# A minibinder against an Ochrophyta thioredoxin domain-containing protein

The target was a thioredoxin domain-containing protein from Ochrophyta, or possibly one domain of it.

Target sequence: MSSLFEGVNLVTKDQSPASPPTVTTALLFSSSWCPDCTPFVARLGAMYEEINEDEKKFEVVFVSSDRDAGSMATYMHAKHPGWLAVSYNDPNRDEFKRKFGCCAGSEAATVGVSPRKYGIPALIIMKPDGTVIKESGVKEVEGFQGGEELPESWV

Starting binder sequence: NHRGESIAFAPELAAWVRRKTGQLAAKTIGRLEAGEDTQSVLEDAQKEGFKILFRANRMIHNHLKRIAQ

The two are predicted to dock like this:
Amino acid sequence: MSSLFEGVNLVTKDQSPASPPTVTTALLFSSSWCPDCTPFVARLGAMYEEINEDEKKFEVVFVSSDRDAGSMATYMHAKHPGWLAVSYNDPNRDEFKRKFGCCAGSEAATVGVSPRKYGIPALIIMKPDGTVIKESGVKEVEGFQGGEELPESWV
Amino acid sequence: NHRGESIAFAPELAAWVRRKTGQLAAKTIGRLEAGEDTQSVLEDAQKEGFKILFRANRMIHNHLKRIAQ
Repeated sequence: MSSLFEGVNLVTKDQSPASPPTVTTALLFSSSWCPDCTPFVARLGAMYEEINEDEKKFEVVFVSSDRDAGSMATYMHAKHPGWLAVSYNDPNRDEFKRKFGCCAGSEAATVGVSPRKYGIPALIIMKPDGTVIKESGVKEVEGFQGGEELPESWV
Repeated sequence: NHRGESIAFAPELAAWVRRKTGQLAAKTIGRLEAGEDTQSVLEDAQKEGFKILFRANRMIHNHLKRIAQ
């Protein structure tokens, strides 16, 4: 059995097919309707663009809790930088919520997440194959000031 | 000379920051006056604000590395 992303339909912000990440990967659980996610995604997006400006050092894969594919696509187009997402209709979108215990409280019962370890926004740091490096990268994003390297705890 | 480089760097950084924040303010006001959704416009401005801040701090970090050598 190979990597976490094998057989997963990954998409760009334009909803076009994308290849699996080859660098440190941050799995982002978020949605457009989530007030706490708004400032977090703005900061992560700016961090992503700065750290990856000269050379790709990490990737983000968004796992949406949006209520439909259209809302997810609008959110990515308008608010995300050029990172990746699990396609809305791919069963792995909800399977990753179950596997990592991360989802919106309102969907936990319907998706079958028990126990819910984290609400949204959640950020799990992993190797490209899905091996978890850090269960939450939220503090590093919130502490990012610009000019810093990729956090040492993320490699 | 490191002192001379620091003196020239600071006014150049300040000018860059003024230009970028001014451009952001003008763009943000223009979008609101055009009737775009207030929350969405302000969310975009927040993201651009982080980009400006992080780039300015990166410029400071790179300057400090250069003068330390």

All structures were generated by modelling, and the effects on binding were predicted from them rather than measured.

## The acidic patch and the surface around target R43

The first variant, R58S, was predicted to bind worse than the starting design, which remained the current lead. On the binder's second helix, R58 had rested against target E50 and G147 and formed salt bridges with target E53 and D54. Serine has neither the reach nor the charge to engage this acidic patch, which may be why the variant could not be placed reliably.

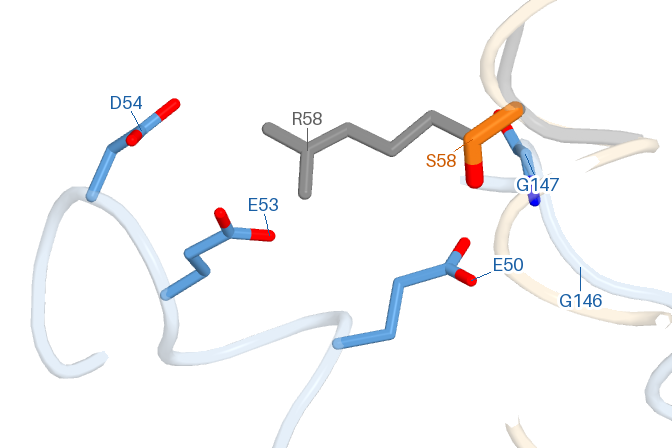
R58S laid onto the earlier design's pose, with the old side chain in gray, the new one in orange and target E50, E53, D54 and G147 in blue. In every panel, a dashed line is a polar contact in that particular model; a bond that most other predictions lack is treated as absent in the text.

F50Y+L53K gave a large predicted gain and became the current lead. Binder Y50 lay against target A42 and R43, as the phenylalanine had. Binder L53 had only grazed target Q145, whereas K53 hydrogen-bonded to it, though this brought a positive charge near target R43. The new bond may have outweighed that repulsion, but neither substitution was tested alone.

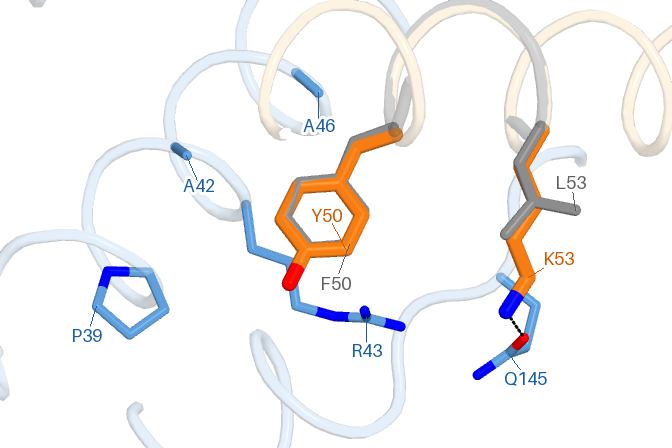
F50Y+L53K beside target P39, A42, R43, A46 and Q145.

## The central pocket and its charged flanks

E43W+F54I was strongly disfavored by the calculation. Binder E43 had touched target T38 and paired with target K79, while binder F54 had occupied a pocket lined by target R43, A46, M47, F144, Q145 and G146. No dependable binding mode emerged. A branched isoleucine may fill that pocket poorly, and tryptophan put bulk where a charge had been.

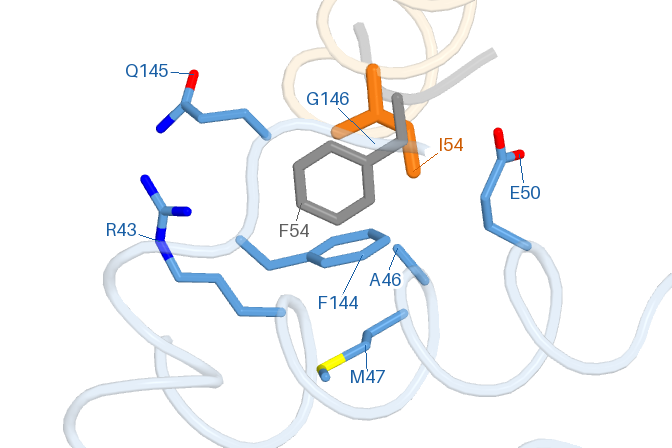
F54I among target R43, A46, M47, F144 and Q145.

E43A+D44S was predicted to diminish binding sharply. Both binder acids had formed salt bridges with target K79, a loop residue at one end of the site. With small neutral side chains in their place, the binder's position became uncertain, suggesting that negative charge here helped hold the helix in register.

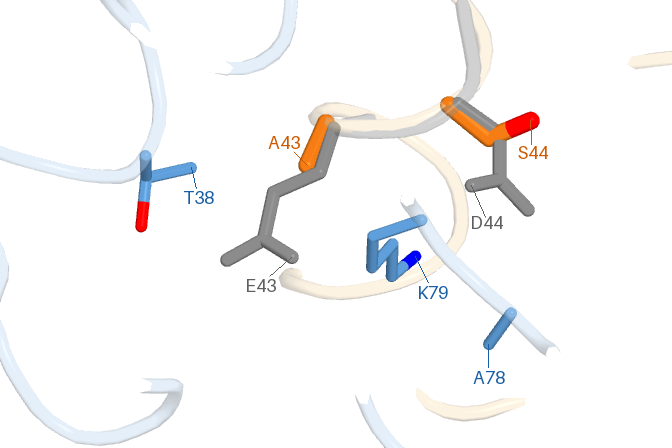
E43A+D44S overlaid on the earlier design's pose, near target T38, A78 and K79.

K51M+F54Y produced a large predicted loss. Binder K51 had leaned on target A46 and formed a salt bridge with target E49, which methionine cannot do. Tyrosine kept the ring at binder position 54 but added a hydroxyl that may be costly to bury near target M47 and F144. Either change could account for the lack of a convincing complex.

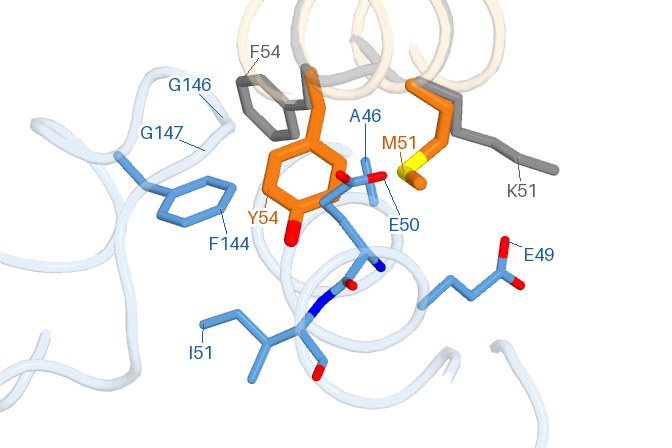
K51M+F54Y superimposed on the earlier design's pose, with target A46, E49, E50 and F144.

K51G+F54W was predicted to bind far worse than the current lead, and its placement was unresolved. Glycine removed the side chain that had reached target A46 and E49, and it also tends to destabilize helices. Tryptophan may have been too large for the pocket that held binder F54.

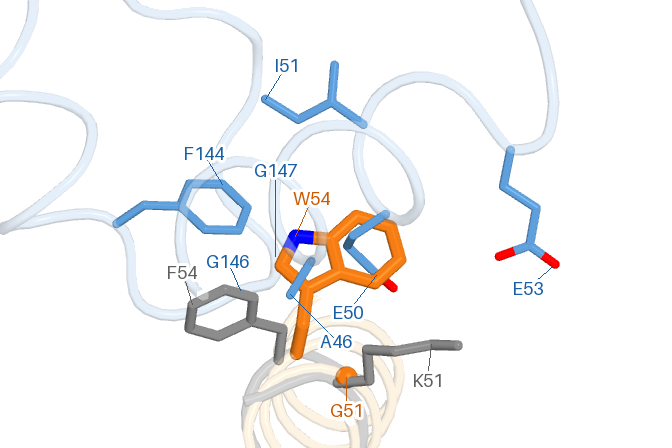
K51G+F54W laid onto the earlier design's pose, near target A46, E50, F144 and G146.

The calculation heavily disfavored D44T+R55N. Binder D44 had paired with target K79, and binder R55 with target E50 and E53. Neutralizing both took away charge complementarity on either side of the central pocket, a plausible reason why no reliable arrangement was found.

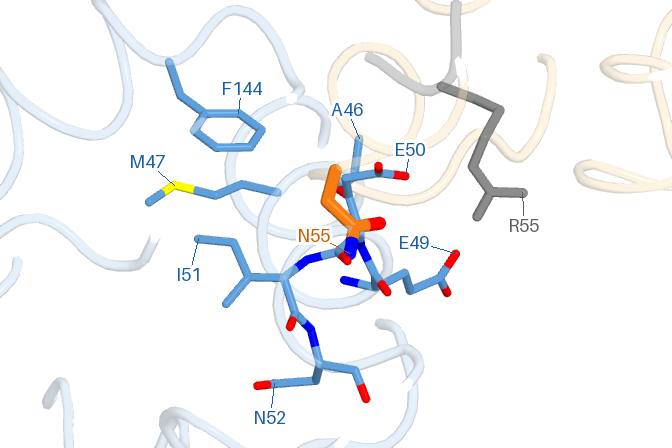
R55N overlaid on the earlier design's pose, with target A46, E49, E50 and N52.

Q46F+F54M brought a steep predicted loss. Binder Q46 had lain against target P39, and F54 had filled the central pocket, but the variant's contacts could not be assigned with confidence. Methionine is hydrophobic but flexible, so it may be a poor stand-in for a flat ring. The added bulk at binder position 46 could also have interfered.

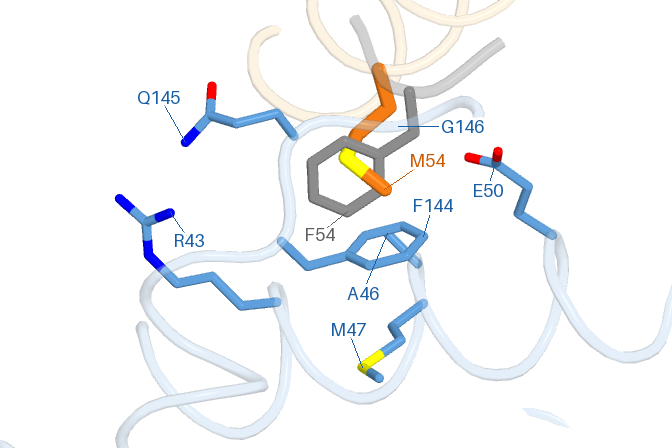
F54M surrounded by target R43, A46, M47, F144 and Q145.

## The target loops at G147 and K79

R58Y+H61N was predicted to bind much worse. Binder R58 had formed salt bridges with target E50, E53 and D54 and a hydrogen bond to the E50 backbone, whereas Y58 merely rested against target G147 and E148. Binder N61 did not keep the histidine's contact with target G147, and binder N57 lost its packing against target G146. As with R58S, removing the positive charge probably contributed.

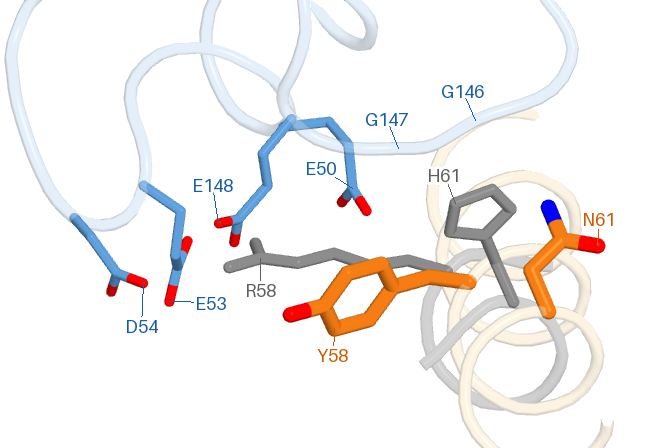
R58Y+H61N near target E50, E53, D54, G147 and E148.

S40D+H61T was predicted to boost binding, and both substitutions were carried forward. Binder S40 had hydrogen-bonded to target K79, and D40 now formed a salt bridge with it, joining binder E43 and D44. T61 touched target G147 as the histidine had. Elsewhere, binder Q46 lost contact with target P39, and binder R58 lost its hydrogen bond to the target E50 backbone. The added charge pairing is a plausible source of the gain, though a role for T61 could not be excluded.

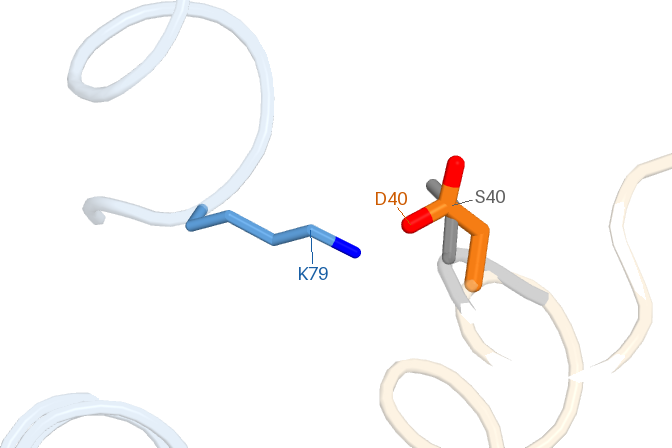
S40D beside target K79.

E43N+D44Q was strongly disfavored relative to the current lead. The amides remained polar but could not reproduce the acids' salt bridges to target K79, and the modelled binder found no settled position. Binder D40 apparently could not compensate for changing both residues.

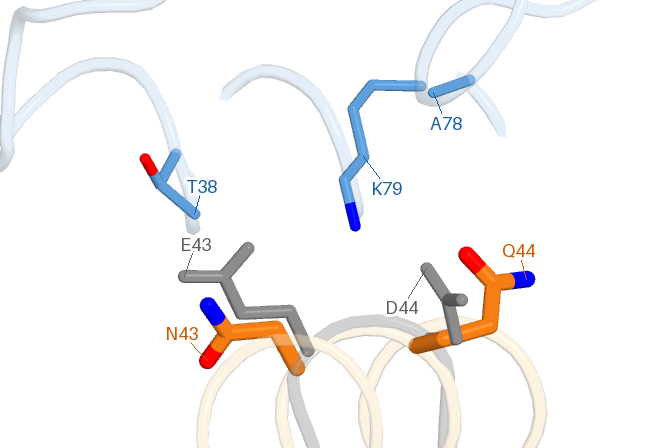
E43N+D44Q superimposed on the earlier design's pose, with target T38, A78 and K79.

## Along the target helix from T38 to E50

For Y50E+N57T, the predicted loss was large. Binder Y50 had covered target A42 and R43, while binder N57 had hydrogen-bonded to the backbone of target Q145 and touched G146. A glutamate might have paired with target R43, yet no trustworthy complex formed. The missing ring surface, threonine's shorter reach or both may have been responsible.

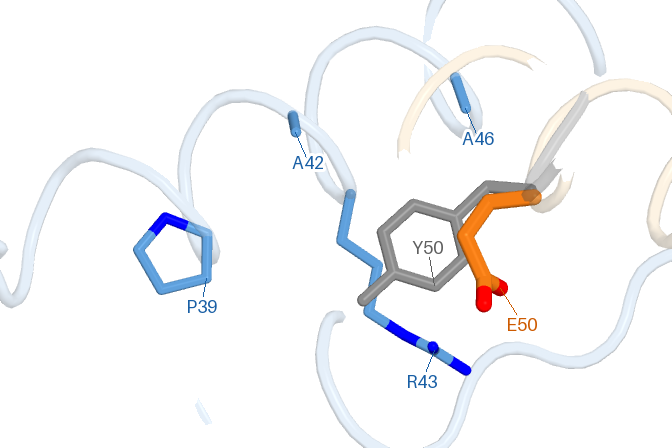
Y50E laid onto the earlier design's pose, beside target P39, A42, R43 and A46.

K47W+K51F was predicted to diminish binding greatly. Binder K47 had lain along target A42 and G45, and binder K51 along target A46, with both lysines pairing with target E49. The variant's placement was uncertain, perhaps because the bulky rings crowded the target helix or left E49 without a partner.

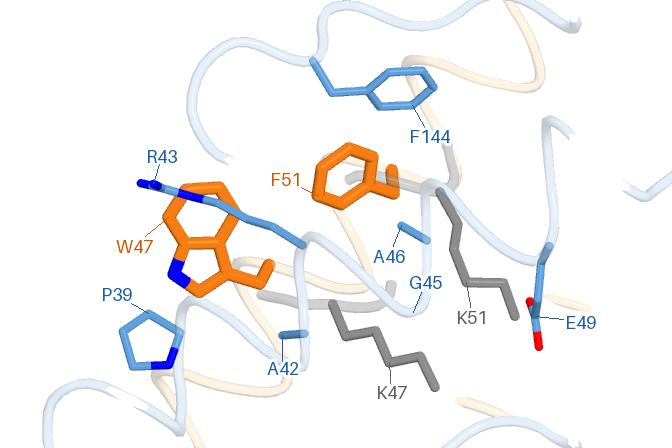
K47W+K51F near target A42, G45, A46 and E49.

E43V+F54L was predicted to bind far worse, and the model did not settle on a binding mode. Valine could not keep the salt bridge from binder E43 to target K79, and it is less suited to a helix. Leucine, like isoleucine and methionine before it, may have failed to reproduce the fit of the F54 ring against target A46, M47 and F144.

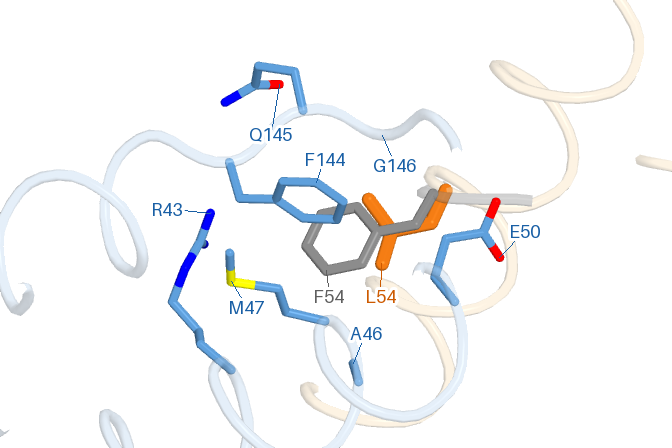
F54L among target R43, A46, M47, E50 and F144.

K47F was favored by the calculation and became the current lead. Binder F47 gave up the lysine's salt bridge to target E49, kept contact with target A42 and G45, and extended to A46. Binder Q46 also regained its contact with target P39. Alanine and glycine leave a shallow, nonpolar face on a helix, which probably suited the ring. Unlike K47W+K51F, this variant retained binder K51 to pair with target E49.

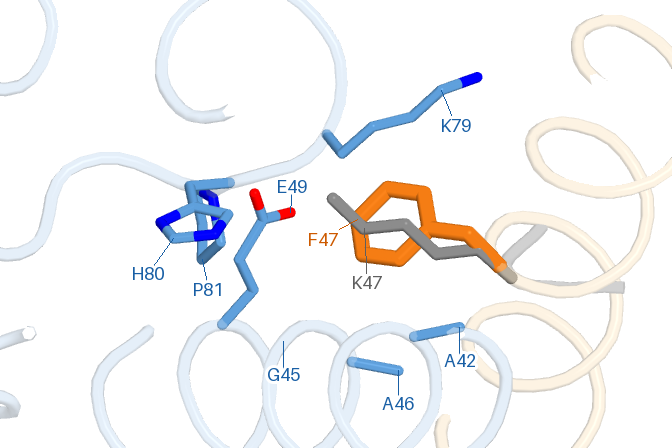
K47F with target A42, G45, A46, E49 and P81.

F47M+Y50F left predicted binding about the same and was not carried forward. Binder M47 touched target A42 and G45 but no longer A46, while F50 covered target A42 and R43 as tyrosine had. Unless the effects cancelled, position 47 accepted another hydrophobic side chain and the hydroxyl at position 50 mattered little.

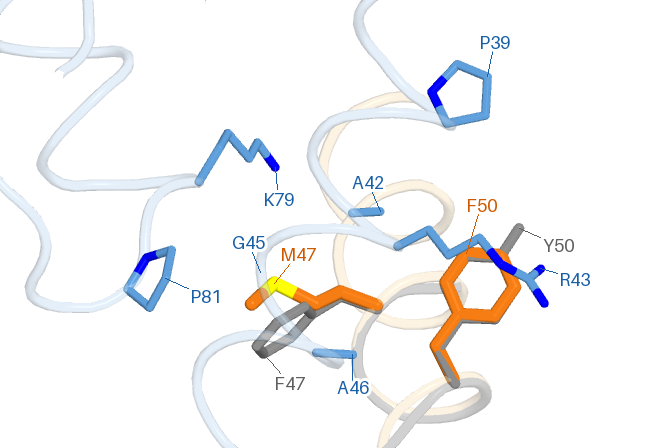
F47M+Y50F near target A42, R43, G45 and A46.

E43Q made no appreciable difference to the prediction, so the current lead kept E43. Binder Q43 still touched target T38 but lacked the salt bridge to target K79, and binder R58 lost its packing against target E53. That bridge appeared dispensable with binder D40 and D44 present. The earlier losses involving position 43 may therefore have reflected side-chain shape, the accompanying substitutions or the different background.

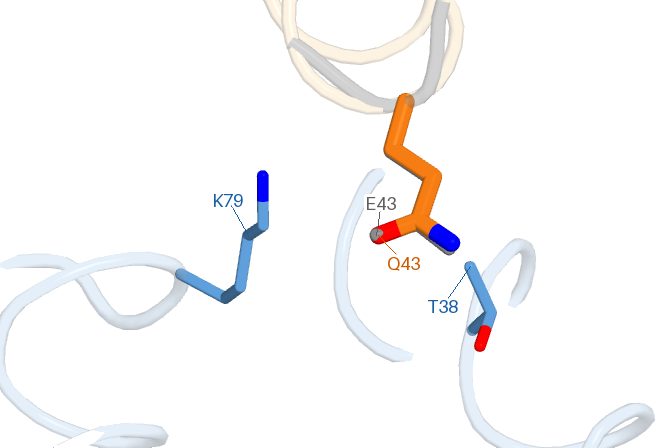
E43Q beside target T38 and K79.

F54H caused a large predicted loss. Binder F54 had been surrounded by target R43, A46, M47, E50 and the stretch from F144 to G146, and with histidine the binder could not be positioned reliably. This variant isolated position 54, giving the clearest evidence that a smaller, more polar ring did not suit the pocket.

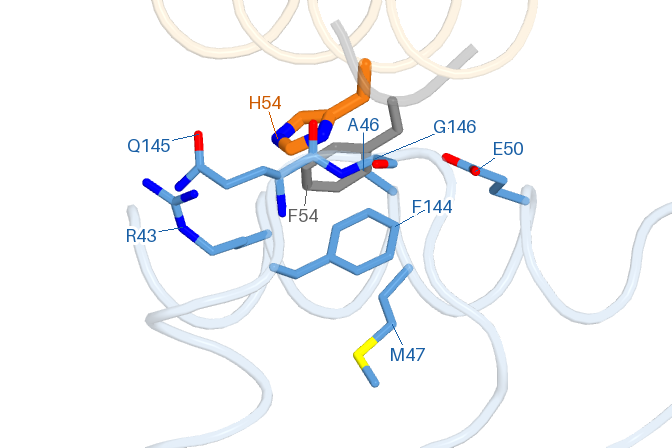
F54H among target R43, A46, M47, E50, F144, Q145 and G146.

F47Y+R58A was predicted to bind worse and was set aside. Binder Y47 kept the phenylalanine's contacts and added a hydrogen bond to target E49. Binder A58, however, only brushed target E50, G146 and G147, where arginine had packed closely and paired with E50. Binder F54 and R55 also lost their packing and salt bridge, respectively, with target E50. These losses probably outweighed any benefit from the new hydrogen bond.

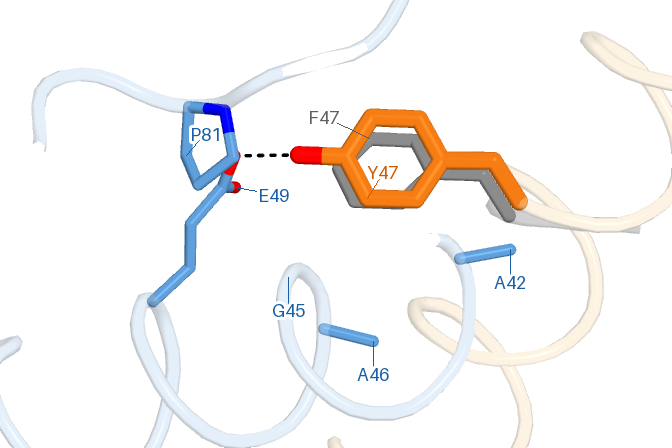
F47Y beside target A42, G45, A46 and E49.

## The whole interface

The best design overall carried S40D+K47F+F50Y+L53K+H61T. It was predicted to bind far better than the starting design, and its interface was modelled with confidence.

Final binder sequence: NHRGESIAFAPELAAWVRRKTGQLAAKTIGRLEAGEDTQDVLEDAQFEGYKIKFRANRMITNHLKRIAQ

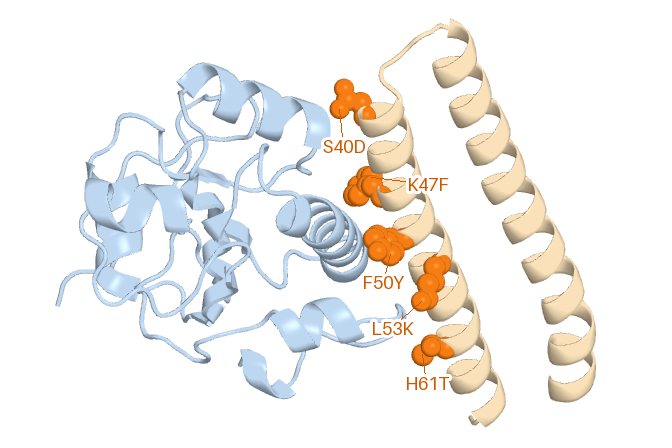
The final complex, with the target in pale blue, the binder in pale orange and the side chains that differ from the start as orange spheres.

The predictions favored a binding helix with a hydrophobic center and oppositely charged ends. At the center, they favored phenylalanine at binder position 54, between the target helix and the loop beginning at F144. Every variant that replaced it was strongly disfavored, although only histidine was tested alone. Nearby, the calculation preferred phenylalanine to lysine at binder position 47, over target A42, G45 and A46, and tolerated methionine in a paired change. Either tyrosine or phenylalanine served at binder position 50.

Facing target K79, the predictions favored a cluster of binder acids at positions 40, 43 and 44, with glutamine acceptable at 43. Facing the target acids from E49 to D54, they favored keeping binder K51, R55 and R58, with the most direct evidence for R58. Binder K53, N57 and T61 supplied polar side chains along target Q145 to G147, though their separate contributions remained unresolved.

The calculations argued against changing the size or polarity of binder F54, removing the charge at R58, or neutralizing E43 and D44 together. They also disfavored replacing both K47 and K51 with aromatics, and giving up the ring at position 50 together with N57.